Mutations in a minibinder against 3-isopropylmalate dehydratase

The starting design was a 67-residue minibinder that rested its first and third helices against 3-isopropylmalate dehydratase from Actinomycetes. All structures and outcomes described here were computed, and none was tested by experiment.

Target sequence: MSALRDYPPPPDVIRGRVAWIFGDDFDIDLVIGVENIKSYDADFLRSKVMREFDPTFADRVRPGDVIVGGRNFGYGHPHYPPMVALRDLGIAAVLAESFSPGFWRGETYNGMPLLTVPGISTGVTKGDNVAVDWRAATVRLDDGTELRGTPPSDRVRRVIEAGGSLKLLLAEHAHQPADQA

Starting binder sequence: SIVEKVMRQYRVNLLFSDDGGNPVKAMKKAAKKAIKEAKDAGKLSDKDEKEVRKLFKKHVEFMKNFQ

On binder helix 1, M7 lay against target L166 and L170, R11 and V12 met target L4, and L15 and F16 sat by target A3 and Y40. In the following loop, D18 hydrogen-bonded to target H77 and H79. Helix 3 ran past target H173, L169 and S165, and near the binder's C-terminus F66 nestled among target W104, T108, Y109, R155, V156 and V159. This was the first working design, and each new design was compared with the working design from which it was made.

1. V12H, in helix 1, was predicted to leave binding about the same. Valine had rested against target L4, whereas histidine only grazed it. Close contact with this leucine, on the target's N-terminal loop, therefore seemed to contribute little at this position. The mutation was not kept.

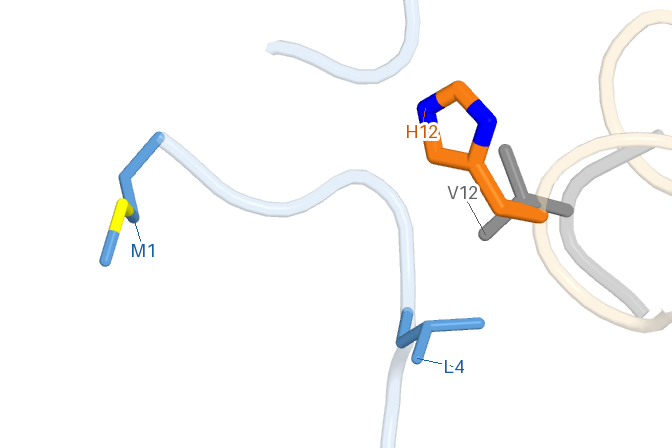
V12H beside target M1 and L4, with the old side chain in gray, the new one in orange and target residues in blue. Throughout, dashed lines are the polar contacts of just the one model drawn; the discussion ignores those that don't recur across predictions.

2. With M63Y, in helix 3, the design was predicted to bind more tightly. Methionine had contacted only target Y109, while tyrosine lay against both R105 and Y109 and made backbone hydrogen bonds to them. Binder H59 and F62 also engaged target Y109, although helix 1 lost some contact with target A3 and Y40. A broad aromatic ring probably suited the flat surfaces that arginine and tyrosine offer. This became the working design.

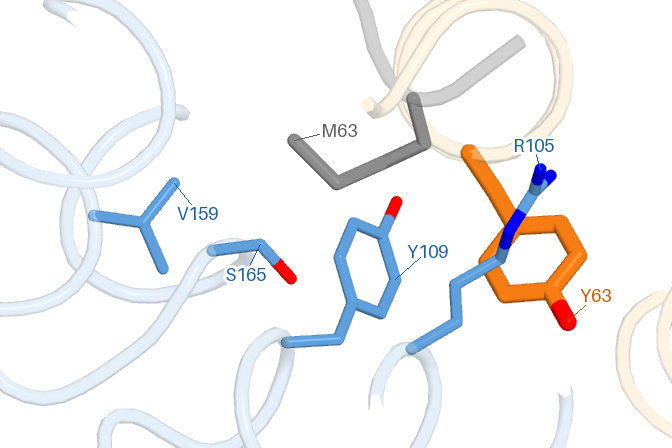
M63Y with target R105, Y109, V159 and S165.

3. R11Y, in helix 1, was predicted to stabilize the complex. In the working design, arginine had touched target L166 and hydrogen-bonded to the backbone of target R5. Tyrosine instead contacted target L4 and L166 and hydrogen-bonded to N110. Arginine had reached those same partners in the starting design, so the advantage may have come from how well a rigid, uncharged ring fitted against the leucines. Binder V3 also gained contact with target H173, and binder E4 and R8 with L170, while helix 3 gave up some contacts. R11Y was carried forward with M63Y.

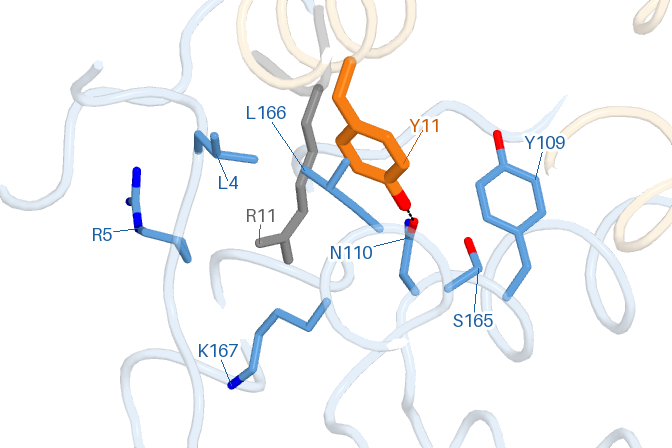
R11Y among target L4, R5, N110 and L166.

4. V12F was expected to hurt binding severely. Where valine had met only target L4, phenylalanine spread across M1, A3 and L4, and binder L15 lost its contact with target A3. Since histidine had been tolerated here, the larger, more hydrophobic ring may have disturbed the way the target's N-terminus lay along helix 1. Valine was retained.

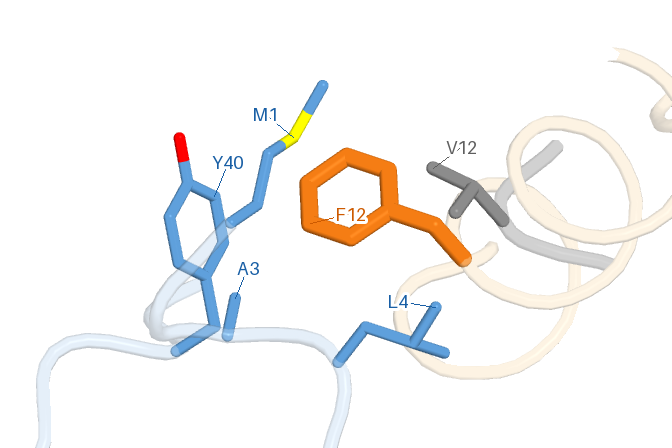
V12F with target M1, A3, L4 and Y40.

5. E51L, in helix 3, made no appreciable difference to predicted binding. Glutamate had leaned on target H173 and hydrogen-bonded to it, while leucine did neither and merely brushed target D179. That hydrogen bond was apparently worth little, as is common when water can satisfy both partners. The working design kept E51.

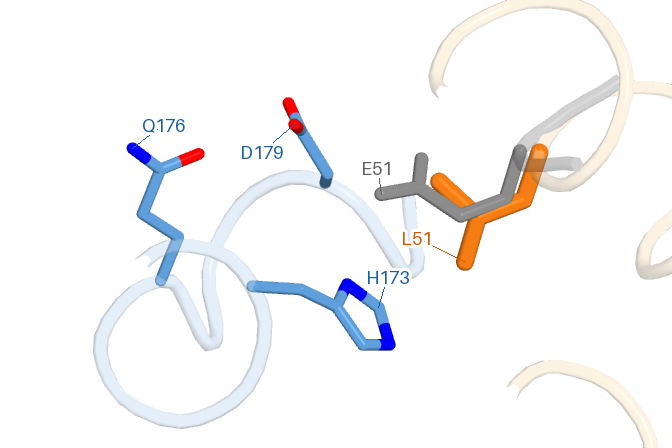
E51L near target H173, Q176 and D179.

6. Predicted affinity was essentially unchanged by E4D, near the start of helix 1. Glutamate had lain against target L170, and the shorter aspartate only skimmed L170 and H173. Elsewhere, binder Y63 regained a backbone hydrogen bond to target Y109. With the charge preserved, side-chain length seemed unimportant here, and E4 stayed.

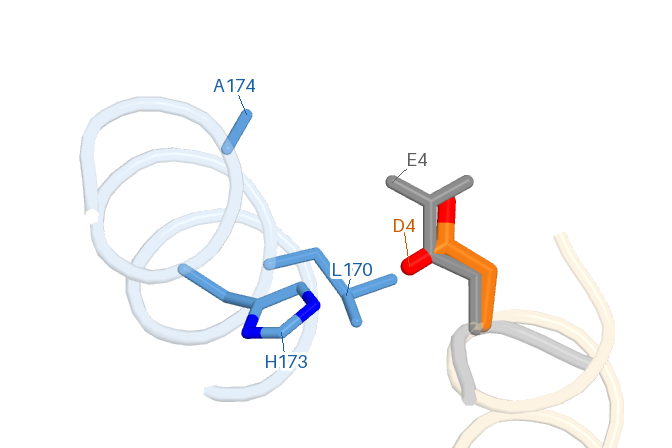
E4D alongside target L170, H173 and A174.

7. The design carrying R8F, in helix 1, was predicted to bind more weakly. Phenylalanine preserved arginine's contacts with target L4 and L170 and added L166. Binder M7 also reached target L166, while binder E4 lost L170. These contacts did not explain the decline, though a flexible, charged side chain may have suited the site better than a rigid nonpolar ring. The mutation was dropped.

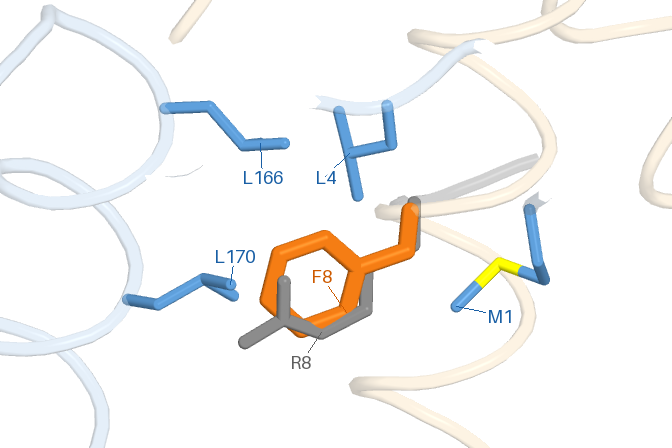
R8F with target M1, L4, L166 and L170.

8. M7W, also in helix 1, was predicted to destabilize the complex. Methionine had touched target L170, whereas tryptophan covered L166, L169 and L170 and hydrogen-bonded to the L166 backbone. However, binder R8 lost contact with target L170, binder K58 with L169, and binder H59 its hydrogen bond to S165. The bulky indole probably made room for itself at the expense of neighbours on both helices. M7 was retained.

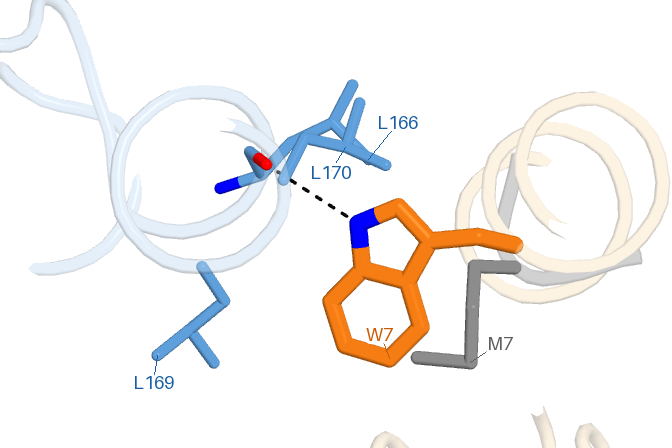
M7W against target L166, L169 and L170.

9. Y63E was predicted to make the design bind far more weakly. Glutamate still contacted target R105 and Y109, and it added a salt bridge to R105 and hydrogen bonds to Y109. Meanwhile, binder Y11 traded its hydrogen bond to target N110 for others, and binder L55 and F66 lost contact with target L169 and V159, respectively. As both methionine and tyrosine had fared better, the site probably needed nonpolar surface, and the salt bridge may not have repaid the cost of stripping water from a carboxylate. Y63 stayed.

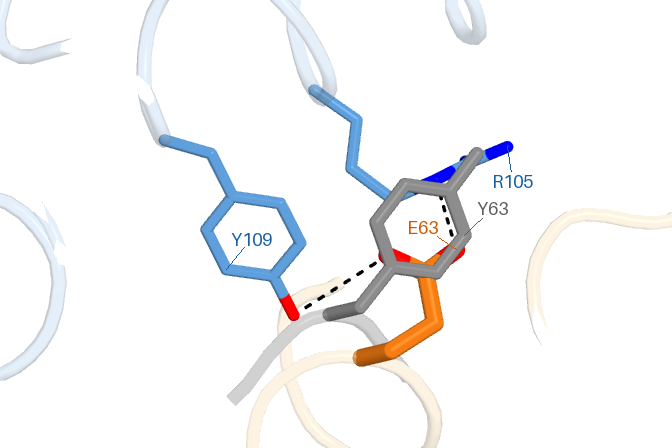
Y63E with target R105 and Y109.

10. I2R, at the binder's N-terminal end, was expected neither to help nor to hurt. Neither isoleucine nor arginine made a lasting contact with the target, which probably explained why so large a change in chemistry had no evident effect. The working design was left as it was.

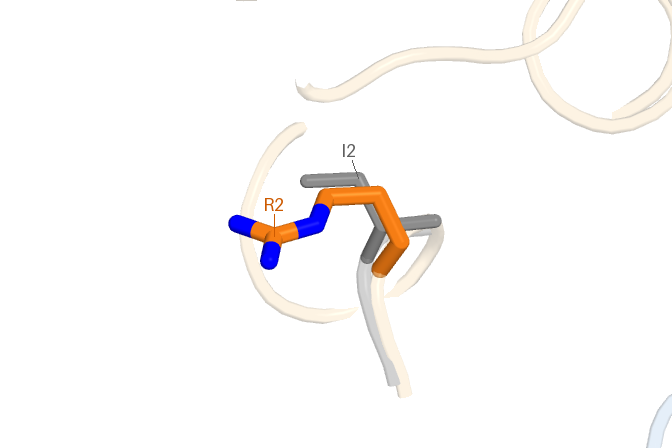
I2R, with no target residue near enough to be drawn.

11. L14F, in helix 1, was predicted to stabilize the complex greatly. Leucine had made no sustained contact with the target, but phenylalanine reached target Y80. Binder M7 gained contact with target L166, binder Y11 settled against N110, and binder Y63 recovered its backbone hydrogen bond to Y109, while binder V12 lost L4. The longer aromatic side chain plausibly filled unused space beside the Y80 ring and improved the seating of the binder as a whole. L14F joined R11Y and M63Y in the working design.

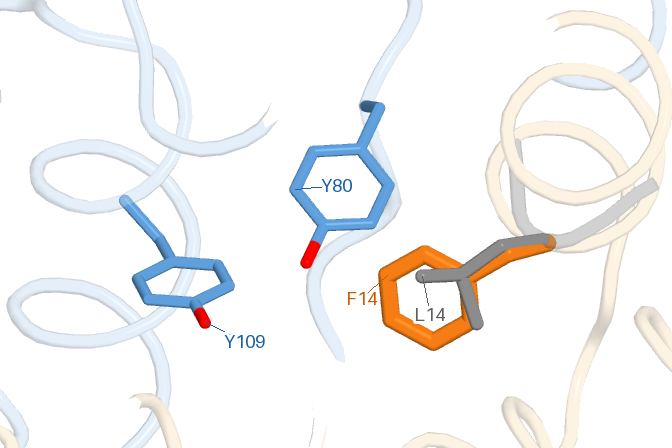
L14F beside target Y80 and Y109.

12. G21H, in the loop after helix 1, left predicted binding about where it was. Glycine and histidine each made only glancing contact with target H77, so the added side chain appeared to find no useful partner. Glycine was kept.

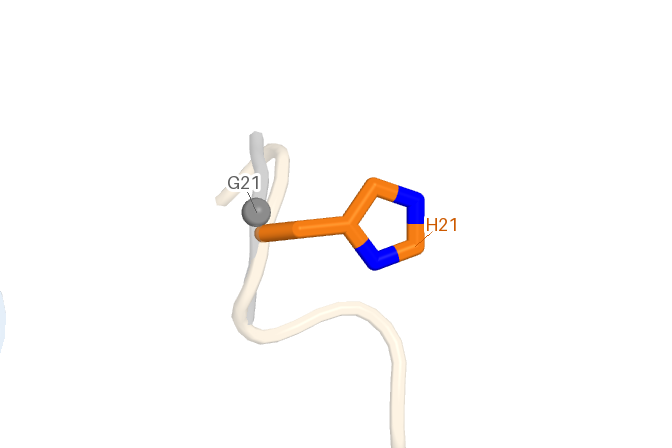
G21H, with no target residue within drawing distance.

13. With F16Y, at the end of helix 1, the design was predicted to bind about as tightly as before. Phenylalanine had touched target A3 and Y40, and tyrosine kept only Y40. Binder L15 lost some contact with target L4 and Y40, while binder V12 regained L4. Either aromatic ring seemed adequate, with no evident benefit from the hydroxyl, and F16 remained.

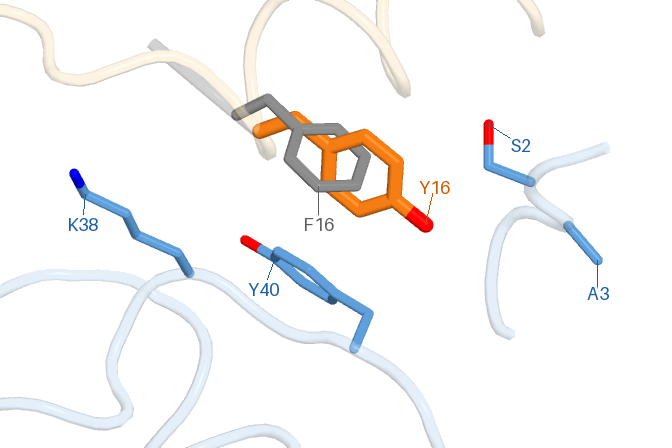
F16Y with target S2, A3, K38 and Y40.

14. N65E, at the end of helix 3, had no clear effect on the predicted stability of the complex. Glutamate preserved the backbone hydrogen bond to target R155 and added a salt bridge with it, while binder Y11 lost close contact with target N110. Competition from water may have left the ion pair with little net value. The mutation was not adopted.

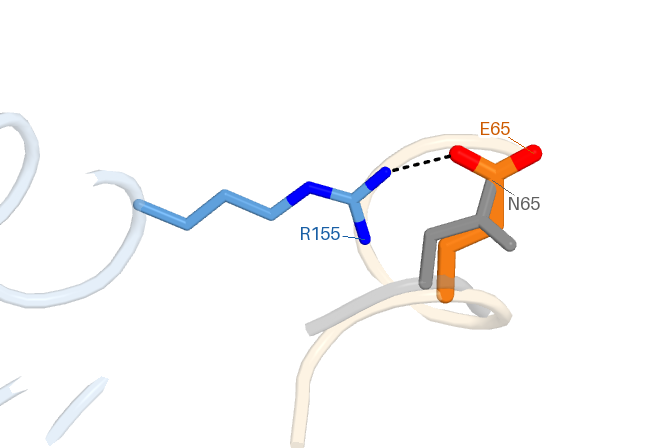
N65E next to target R155.

15. K58R, in helix 3, was expected to be roughly neutral for binding. Lysine had only brushed target L169 and Q176, whereas arginine lay along L169 and formed a salt bridge with target E172. The cost of ordering a long, flexible side chain may have offset these new contacts. The working design kept lysine.

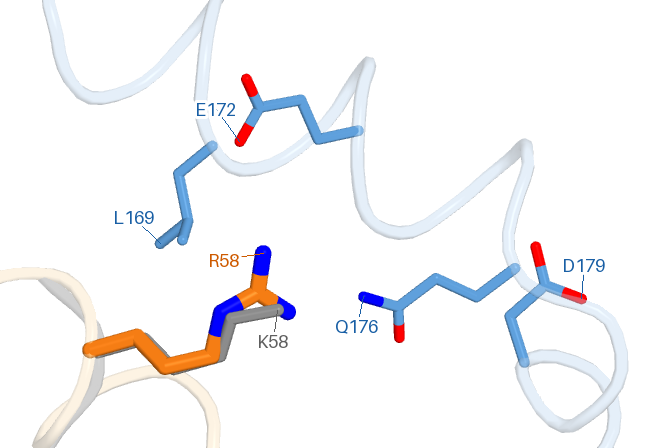
K58R among target L169, E172, Q176 and D179.

16. L15F, in helix 1, was predicted to destabilize the complex strongly. Leucine had fitted among target A3, L4, Y40 and Y80, with a backbone hydrogen bond to Y40. Phenylalanine kept that bond and both tyrosines and reached target N110, but it lost A3 and L4. Binder R8 also lost target L4, and binder Y11 no longer pressed against N110. The ring was probably too wide and rigid for a space that leucine already filled. L15 was retained.

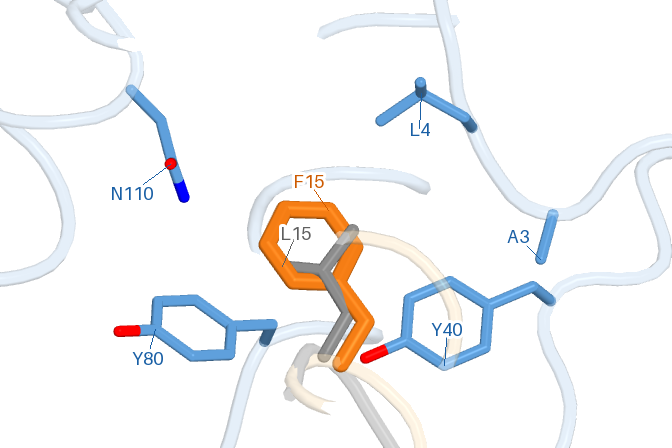
L15F surrounded by target A3, L4, Y40, Y80 and N110.

17. L15M was predicted to leave affinity about the same. Methionine gave up target L4 but preserved leucine's contacts with A3, Y40 and Y80, along with the backbone hydrogen bond. Binder V12 picked up target L4, and binder E51 came close to the like charge of target D179. A flexible chain of about leucine's volume could apparently adapt to the space where phenylalanine could not. The mutation was not carried forward.

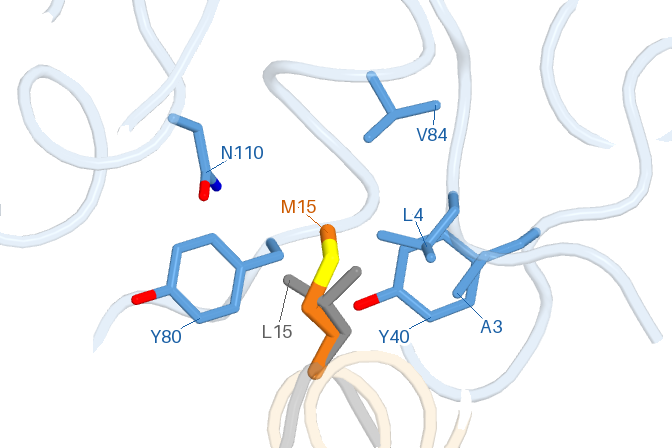
L15M with target A3, L4, Y40, Y80, V84 and N110.

The best design overall was design 11, which combined R11Y, L14F and M63Y. It was predicted to bind far more tightly than the starting design, and its interface was modelled with confidence.

Final binder sequence: SIVEKVMRQYYVNFLFSDDGGNPVKAMKKAAKKAIKEAKDAGKLSDKDEKEVRKLFKKHVEFYKNFQ

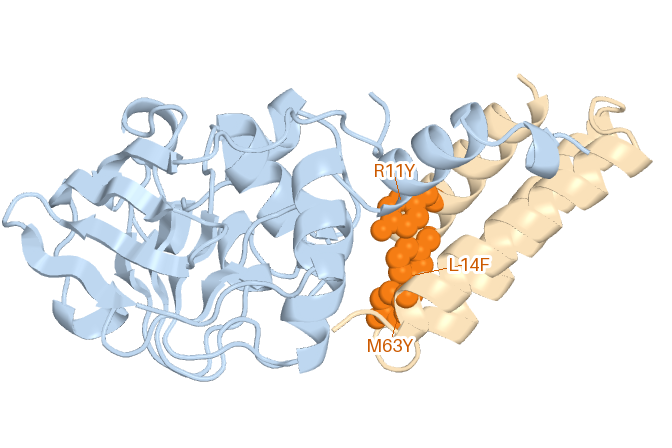
The whole final complex, with the target in pale blue, the binder in pale orange and the side chains of R11Y, L14F and M63Y as orange spheres.

For this target, the predictions favored aromatic side chains at three binder positions. These were tyrosine at 11, whose ring met target L166 and which hydrogen-bonded to N110; phenylalanine at 14, against target Y80; and tyrosine at 63, against target R105 and Y109. They also favored a medium-sized, nonaromatic hydrophobic residue at 15, either leucine or methionine, and methionine over tryptophan at 7. Position 16 accepted phenylalanine or tyrosine. Binder H59, F62 and F66 joined Y63 around target Y109 and formed much of the remaining modelled interface, but they were never mutated, so their preferences remained unknown.

The predictions disfavored phenylalanine at binder positions 8, 12 and 15, tryptophan at 7 and glutamate at 63, even though each made new contacts. Added salt bridges at 58 and 65 brought no expected gain, and neither did the mutations at 2, 4, 21 and 51. Overall, the modelled complexes favored rings that complemented the target's tyrosines and leucines where there appeared to be room, and disfavored extra bulk where the binder already seemed to fit closely.